Interviewer: What is the target, and where does the binder sit?

Designer: It is a DUF3108 domain-containing protein from Pseudomonadota. The site is largely a surface of beta strands, rich in aromatic and aliphatic side chains and bordered by loops bearing charged residues. All structures and binding outcomes here are computed rather than measured.

Interviewer: The target's sequence is: MQKMFWIVGMWLVGIASGHALTPDAPETLTYDVYWGFVRMGGATLTYAPQGKAYTLKAEVKDETPLIELHDVWQSKGVHGAEPFEPHVYSVKQAENTYRADKTLTFDRKAGTVSFVNNLNPADTAKPIQVGDARDALATIYNWRMGGLDEVQKPAEVTVVNLKRPVVLRRDAGTRTTLKTGNREYRVWKVNMRTVKDGKPSKDSWTVYLTDDAKLVPVQVVAATKFGTFRATLKN

The starting minibinder, 72 residues long, is: DEELEELLKEAYSANVAGKPLSEETQKKFKEKRKKVESSEDFAKLVFGEDADDVFFFFLLLFRFMYYFFSIL

The predicted pose of the binder on its target:
Amino acid sequence: MQKMFWIVGMWLVGIASGHALTPDAPETLTYDVYWGFVRMGGATLTYAPQGKAYTLKAEVKDETPLIELHDVWQSKGVHGAEPFEPHVYSVKQAENTYRADKTLTFDRKAGTVSFVNNLNPADTAKPIQVGDARDALATIYNWRMGGLDEVQKPAEVTVVNLKRPVVLRRDAGTRTTLKTGNREYRVWKVNMRTVKDGKPSKDSWTVYLTDDAKLVPVQVVAATKFGTFRATLKN
Amino acid sequence: DEELEELLKEAYSANVAGKPLSEETQKKFKEKRKKVESSEDFAKLVFGEDADDVFFFFLLLFRFMYYFFSIL
């Protein structure tokens, strides 16, 4: 009797604490991308933990033979008591005949980042001071790790966007319901934009996250002057 | 580039209406495309100097607009 009570208690605690991203629980999220009502292609977000190390990946790929589009973003680093701490961020581009292999190397001790394009030495930038700023993938996944308490608060953070820092502003999330296909989600609606010299950009986007500890992105909507882009979760 | 902005708006309107782009609009896109080798080049034409400030997720979705522009 006493052993069964402890086993049940440990199981319930494990369920409550296991809702966030964990070092041994990989995640793959697959999206359909639309411009208006036309499906433009697919995107994938991958979290692959390996002990103390991690890989976060975003990938876009066109599935038609007409033209090549295959771009891959990766954040690699370590995690532990702190969330994702990048050491290397890469962008590999295959866009028709255009190729790029761009790498940011973070020196977390010095608080600097350096940029190279391994396929084009003329595409270069001087190393910059970034403090504890992270790449875009690490930033978004760290916000998910902040859980329901963080999603309810506004945030403003500096992100390293390849060659320069960019200030990203997130508004406090609000609860709503999102219907996509045959599915209906209880979600947090989170508006985001960049800020330059204290001025918010006119362009913004919205992320819809599940109303649970995982904060899974169900849909991302970018309303632009050229129409609406939408990435919708498939799985 | 104001002309490119108007071309993109016209393309979106046709997309929403389920209509093909006019032959004239396709020709104009092809002329604009001659200056573009990559999605970064395209972003500069659309956003100008602000292209470097465009955030990752916006760029991810924007890559698909570049793809659409490239197949015209």

What happens on mutating the binder's phenylalanine 55 to proline, phenylalanine 58 to isoleucine, leucine 60 to valine and phenylalanine 64 to leucine?

Designer: The mutant ranks about the same, so the start remains the working design. Binder position 55 lies in the loop before helix 4, the main interface helix, which holds the other three. The smaller side chains each touch less of the target, but remain nonpolar and still meet its Trp205, Trp73 and Val33, which may explain the tolerance.

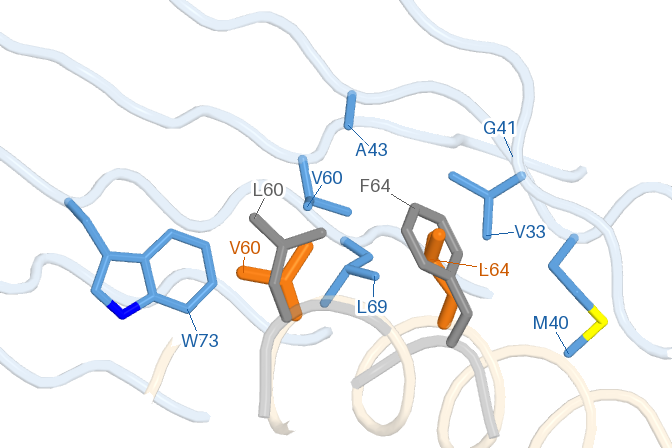
Phenylalanine 64 to leucine and leucine 60 to valine, old side chains gray and new orange, with target residues including Val33, Val60 and Trp73 in blue. Throughout, dashed lines are the polar contacts of just the one model drawn; the discussion ignores those that don't recur across predictions.

Interviewer: What about phenylalanine 58 to isoleucine, leucine 61 to phenylalanine and methionine 65 to leucine?

Designer: That comes out far ahead in the prediction and becomes the working design. The binder's Leu61 touches only target Phe229, whereas Phe61 also reaches Val33, Val220, Ala222, Arg230 and Ala231. Binder Ile58 shifts to target Trp205, and Leu65 keeps target Trp35 and Phe229. The new ring plausibly fills a hydrophobic hollow, though its contribution isn't isolated.

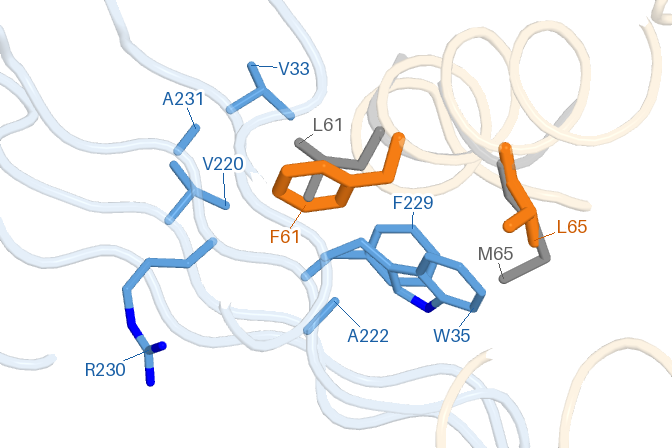
Leucine 61 to phenylalanine and methionine 65 to leucine, with target Val33, Trp35, Val220 and Phe229.

Interviewer: And aspartate 50 to leucine with leucine 60 to lysine?

Designer: It ranks far lower and is dropped. The binder can't be placed reliably, so its new contacts are unknown. The loop's Asp50 salt bridge to target Lys196 becomes impossible, and a charge against target Val60 and Trp73 is probably costly.

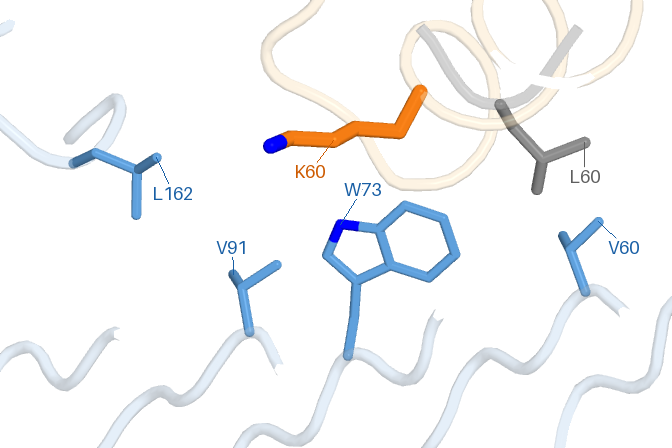
Leucine 60 to lysine, with target Val60, Trp73, Val91 and Leu162.

Interviewer: Take asparagine 15 to tyrosine, aspartate 52 to tryptophan, aspartate 53 to methionine and phenylalanine 64 to tryptophan.

Designer: This is a much poorer predicted binder, and isn't kept. Helix 1 loses Asn15's hydrogen bonds to the target backbone, and the loop loses Asp53's salt bridges to target Arg164 and Lys196. The pose shifts, with binder Trp64 leaving target Val33 and Val60. Lost polar anchors and added bulk could both contribute.

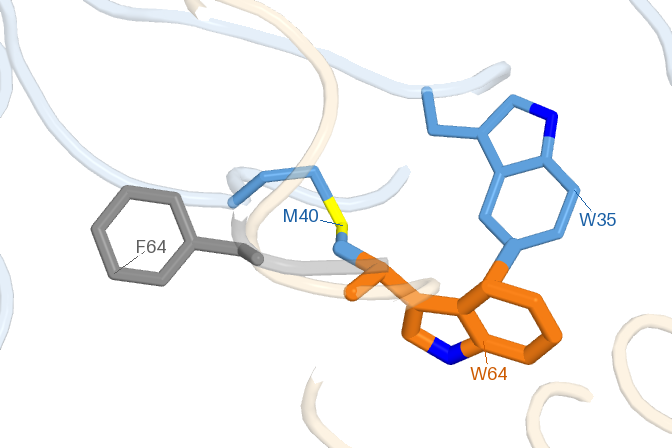
Phenylalanine 64 to tryptophan near target Trp35 and Met40, with the old binder laid onto the new pose.

Interviewer: How do lysine 9 to isoleucine and isoleucine 71 to lysine fare?

Designer: Together they are predicted to be neutral, so the working design stands. At the end of helix 4, Lys71 trades nonpolar contact with target Leu66 and Ile67 for a salt bridge to Glu68 and a hydrogen bond to Asn96. Binder Ile9 only grazes target Lys225. Gains and losses may cancel.

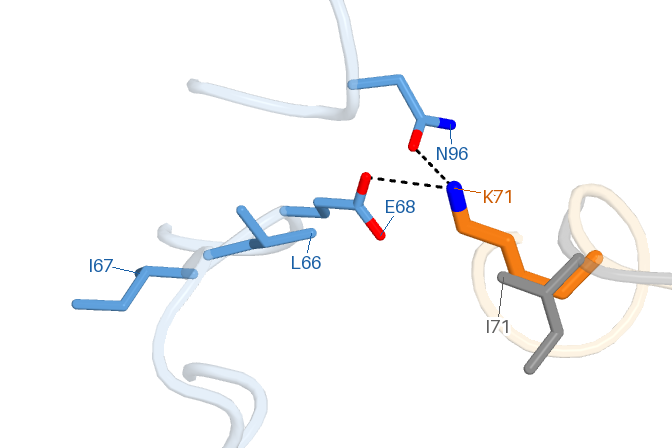
Isoleucine 71 to lysine, with target Leu66, Ile67, Glu68 and Asn96.

Interviewer: What of aspartate 53 to glutamate and leucine 59 to glutamine?

Designer: The pair is predicted to strengthen binding and is carried forward. Binder Glu53 preserves the salt bridges to target Arg164 and Lys196. On helix 4, Leu59 has no steady partner, while Gln59 hydrogen-bonds to target Trp73 and Asn161. Binder Asp52 also engages target Asn161 and Arg164, so a richer polar network is a likely reason.

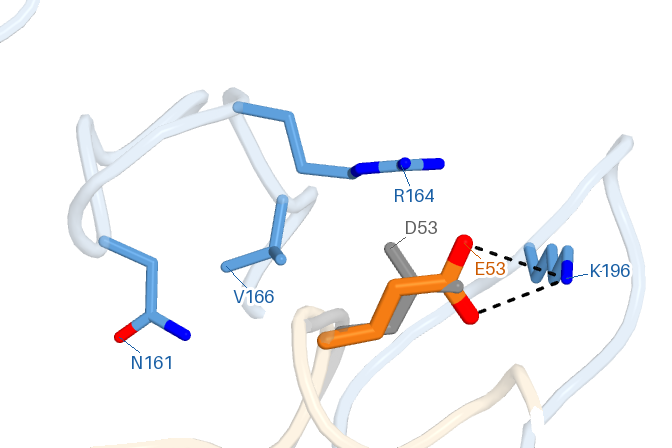
Aspartate 53 to glutamate, with target Asn161, Arg164 and Lys196.

Interviewer: Suppose we change alanine 11 to leucine, phenylalanine 57 to histidine and tyrosine 66 to phenylalanine.

Designer: That mutant falls far behind in the prediction and is set aside. No dependable pose emerges to explain why. In the working design, Phe57 lies against target Ile140, Trp205, Val207 and Val220, which may suit polar histidine poorly. The mutations facing target Trp35 and Glu95 could also matter.

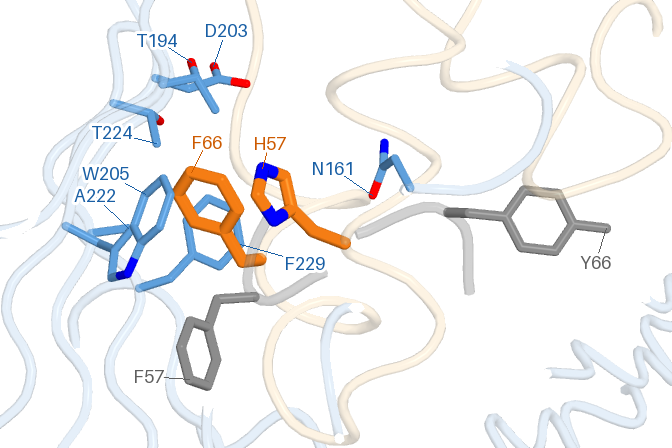
Phenylalanine 57 to histidine and tyrosine 66 to phenylalanine, laid onto the earlier pose, with target Asp203, Trp205 and Phe229.

Interviewer: And glutamate 40 to aspartate with phenylalanine 64 to methionine?

Designer: The ranking is essentially unchanged, and neither is adopted. On helix 3, Asp40 retains target Tyr98 and Lys102 as partners. Binder Met64 covers the same target patch as the ring, Val33, Met40, Gly41 and Val60, suggesting that aromaticity is dispensable there.

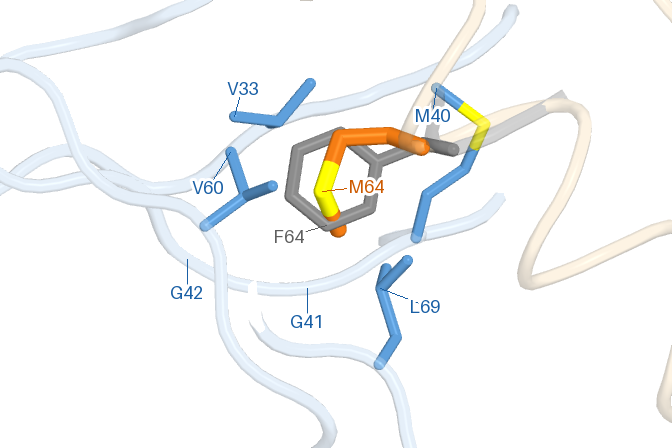
Phenylalanine 64 to methionine, with target Val33, Met40, Gly41 and Val60.

Interviewer: What about phenylalanine 55 to proline, phenylalanine 57 to isoleucine, phenylalanine 68 to tyrosine and isoleucine 71 to lysine?

Designer: This ranks higher and becomes the working design. Binder Pro55 and Ile57 give up target Ile140 but stay against Trp205. Binder Tyr68 keeps target Trp35 and Met40, and Lys71 again finds target Glu68 and Asn96. The proline and lysine each appear in earlier neutral mutants, so the gain may depend on the other mutations or on the combination.

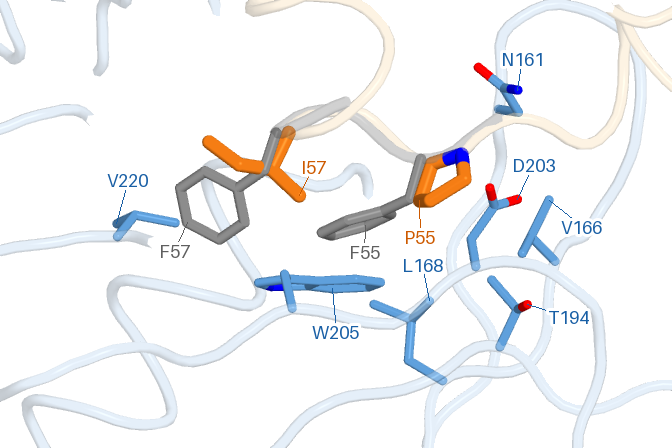
Phenylalanine 55 to proline and phenylalanine 57 to isoleucine, with target Thr194, Asp203, Trp205 and Val220.

Interviewer: Consider phenylalanine 61 to asparagine, phenylalanine 62 to tyrosine, phenylalanine 64 to tryptophan and lysine 71 to methionine.

Designer: The set is predicted to be deleterious and is left behind. Binder Asn61 retains only Phe229 of the target's hollow, Tyr62 disengages from target Phe226 and Phe229, and Met71 cannot form the salt bridge to target Glu68. Binder Trp64 adds a hydrogen bond to the backbone of target Gly42, apparently too little to compensate.

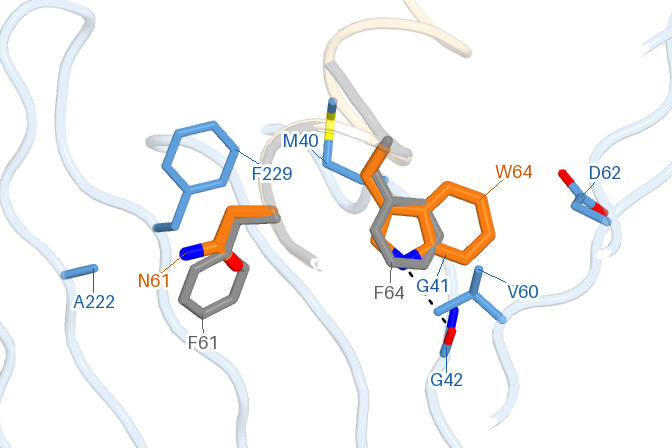
Phenylalanine 64 to tryptophan and phenylalanine 61 to asparagine, with target Met40, Gly42, Val60 and Phe229.

Interviewer: How about leucine 60 to tyrosine and leucine 65 to phenylalanine?

Designer: They are predicted to weaken binding greatly, so both leucines stay. Binder Phe65 gains target Phe226, but Tyr60 loses target Val60, and the binder's unchanged Phe56 parts from target Ala58 and Trp73. The larger rings may keep helix 4 from seating properly.

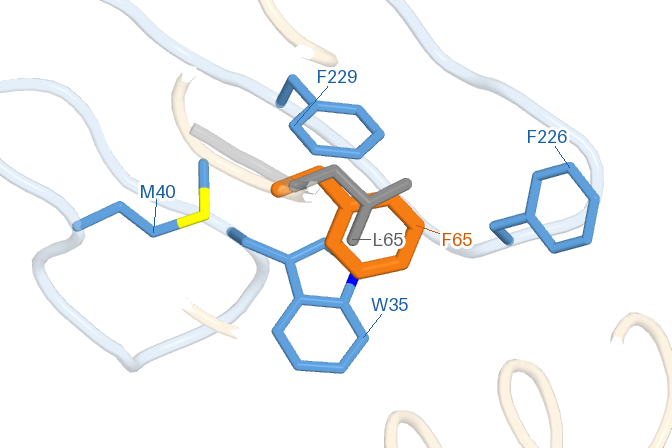
Leucine 65 to phenylalanine, with target Trp35, Met40, Phe226 and Phe229.

Interviewer: And aspartate 52 to serine with leucine 60 to glutamate?

Designer: That ranks far lower and is discarded. In the binder's loop, Ser52 loses hold of target Asn161 and Arg164. Binder Glu60 stays beside target Trp73 but leaves Val60. Both charges at position 60 now appear in much poorer mutants, suggesting a cost for burying charge, though neither appears alone.

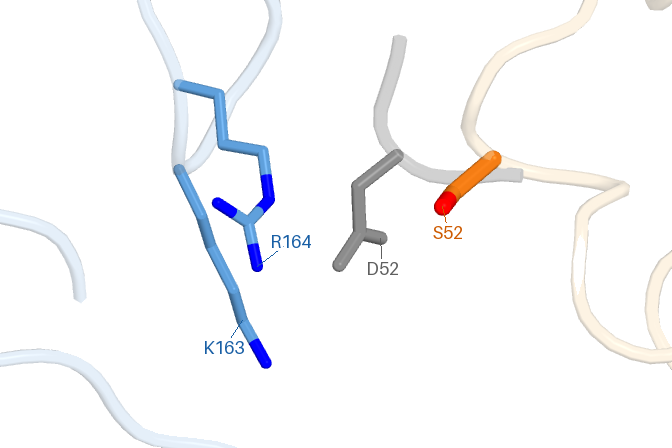
Aspartate 52 to serine, with target Lys163 and Arg164.

Interviewer: What do leucine 8 to isoleucine and lysine 9 to isoleucine do?

Designer: They come out level in the prediction and aren't retained. Both helix 1 isoleucines rest against target Phe226, as Leu8 already does. The binder's Lys9 only brushes that target loop, so there is probably little to lose.

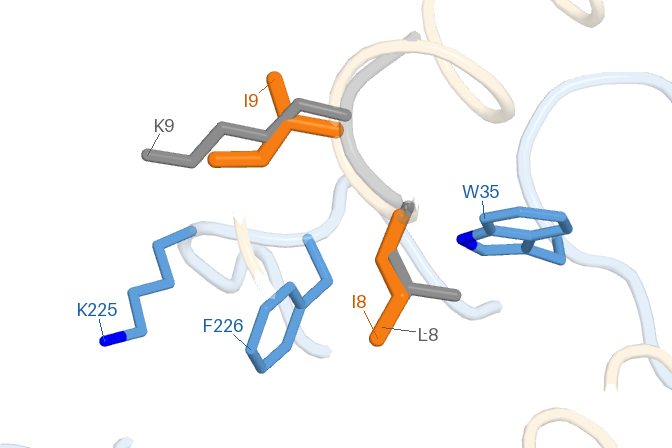
Leucine 8 to isoleucine and lysine 9 to isoleucine, with target Trp35, Lys225 and Phe226.

Interviewer: Take lysine 9 to tryptophan, tyrosine 12 to serine, asparagine 15 to tryptophan and glutamate 53 to tyrosine.

Designer: The result is a far poorer predicted binder, and the working design holds. The binder's Tyr12 spans target Trp35 and Phe226 and hydrogen-bonds to the backbone of Thr228; serine reaches only Trp35. Binder Trp15 forfeits asparagine's bonds to the target backbone, and Tyr53 loses the salt bridge to target Lys196. The added aromatic surface seems a poor substitute for these specific interactions.

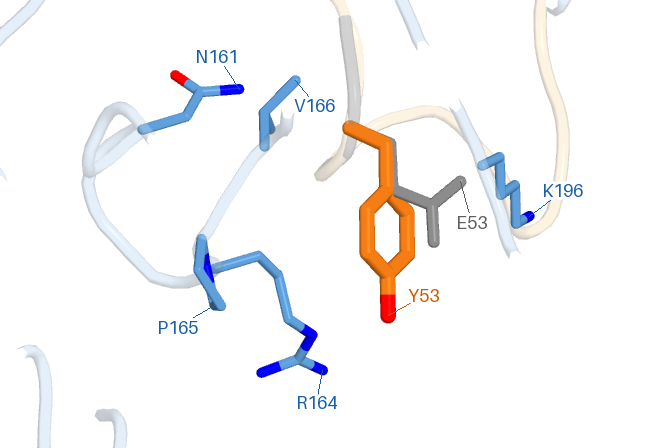
Glutamate 53 to tyrosine, with target Arg164, Val166 and Lys196.

Interviewer: What about tyrosine 12 to leucine, leucine 60 to methionine and phenylalanine 62 to tyrosine?

Designer: It comes out behind in the prediction and is dropped. Binder Met60 keeps leucine's partners, so suspicion falls more on the others. Binder Leu12 loses target Phe226 and lacks a hydroxyl for the Thr228 backbone, while binder Tyr62 again finds no stable contact.

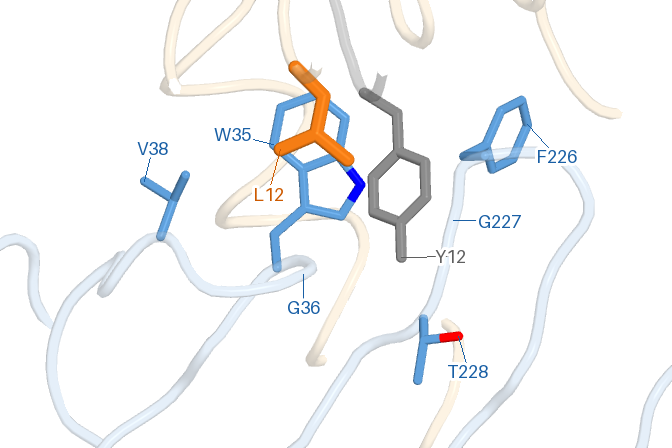
Tyrosine 12 to leucine, with target Trp35, Val38, Phe226 and Thr228.

Interviewer: And leucine 8 to isoleucine with phenylalanine 64 to leucine?

Designer: The prediction is neutral, leaving the working design as it is. Binder Ile8 still meets target Phe226, and Leu64 holds target Val33, Met40 and Val60. A medium-sized hydrophobic side chain again seems sufficient at 64.

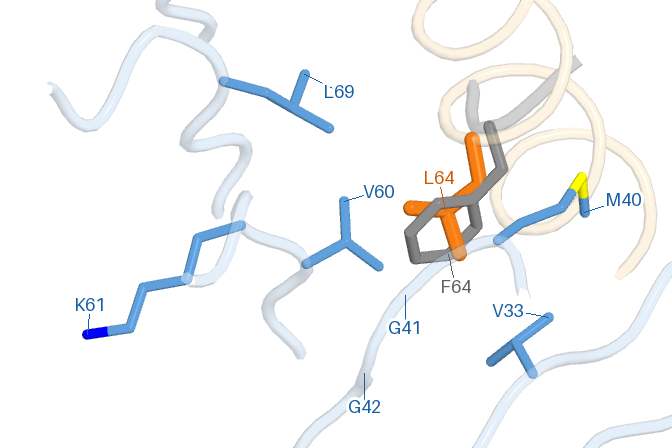
Phenylalanine 64 to leucine, with target Val33, Met40, Val60 and Leu69.

Interviewer: How do serine 39 to lysine, aspartate 52 to glutamate, isoleucine 57 to phenylalanine and tyrosine 67 to leucine fare?

Designer: The mutant ranks far lower and isn't kept. On helix 3, Lys39 exchanges hydrogen bonds to target Gln93 and Glu95 for a salt bridge to Glu95. Binder Glu52 loses the hydrogen bond to target Asn161, Leu67 loses that to target Asp62, and helix 1 sheds bonds to the target backbone. These losses may outweigh the broader contact of binder Phe57.

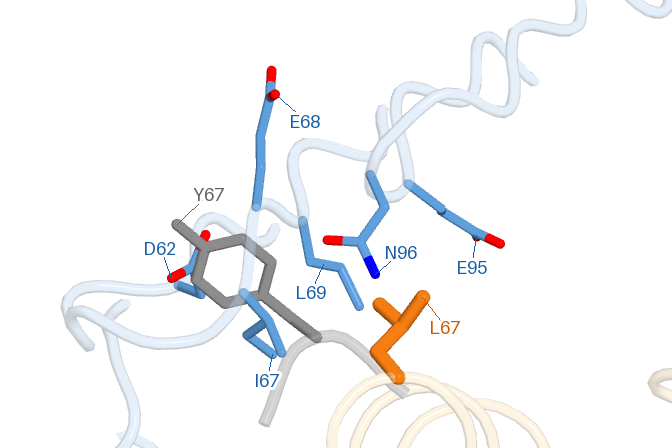
Tyrosine 67 to leucine, with target Asp62, Ile67, Leu69 and Glu95.

Interviewer: Which design is best overall?

Designer: The working design, which ranks far above the start and has a confidently predicted interface. It carries Glu53, Pro55, Ile57, Ile58, Gln59, Phe61, Leu65, Tyr68 and Lys71, and reads: DEELEELLKEAYSANVAGKPLSEETQKKFKEKRKKVESSEDFAKLVFGEDADEVPFIIQLFFRFLYYYFSKL

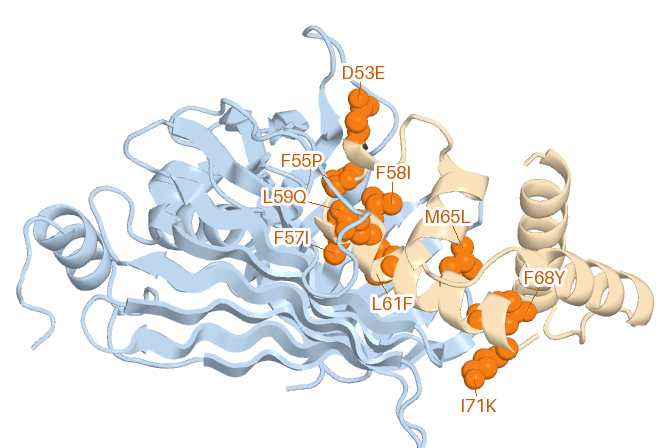
The whole final complex, target pale blue and binder pale orange, with side chains that differ from the start as orange spheres.

Interviewer: So what does this target want from a binder?

Designer: The predictions favor a hydrophobic helix surrounded by polar anchors, although grouped mutations make each preference an inference. On the binder, that means phenylalanine at 61 for the hollow by target Val220 and Phe229, phenylalanines at 56 and 62, a nonpolar residue at 57, and modest aliphatic side chains at 60 and 65. Position 64 accepts phenylalanine, leucine or methionine.

Around that core, they favor binder Tyr12 and Asn15 for bonding to the target backbone, Ser39, Gln59 and Tyr67 for further hydrogen bonds, and an acidic loop at 50, 52 and 53 facing the target's Arg164, Lys196 and Lys202. They disfavor designs with a charge or large ring at binder position 60, polar residues at 57 or 61, tyrosine at 62, tryptophan at 64, or bulky hydrophobic groups in place of the polar anchors.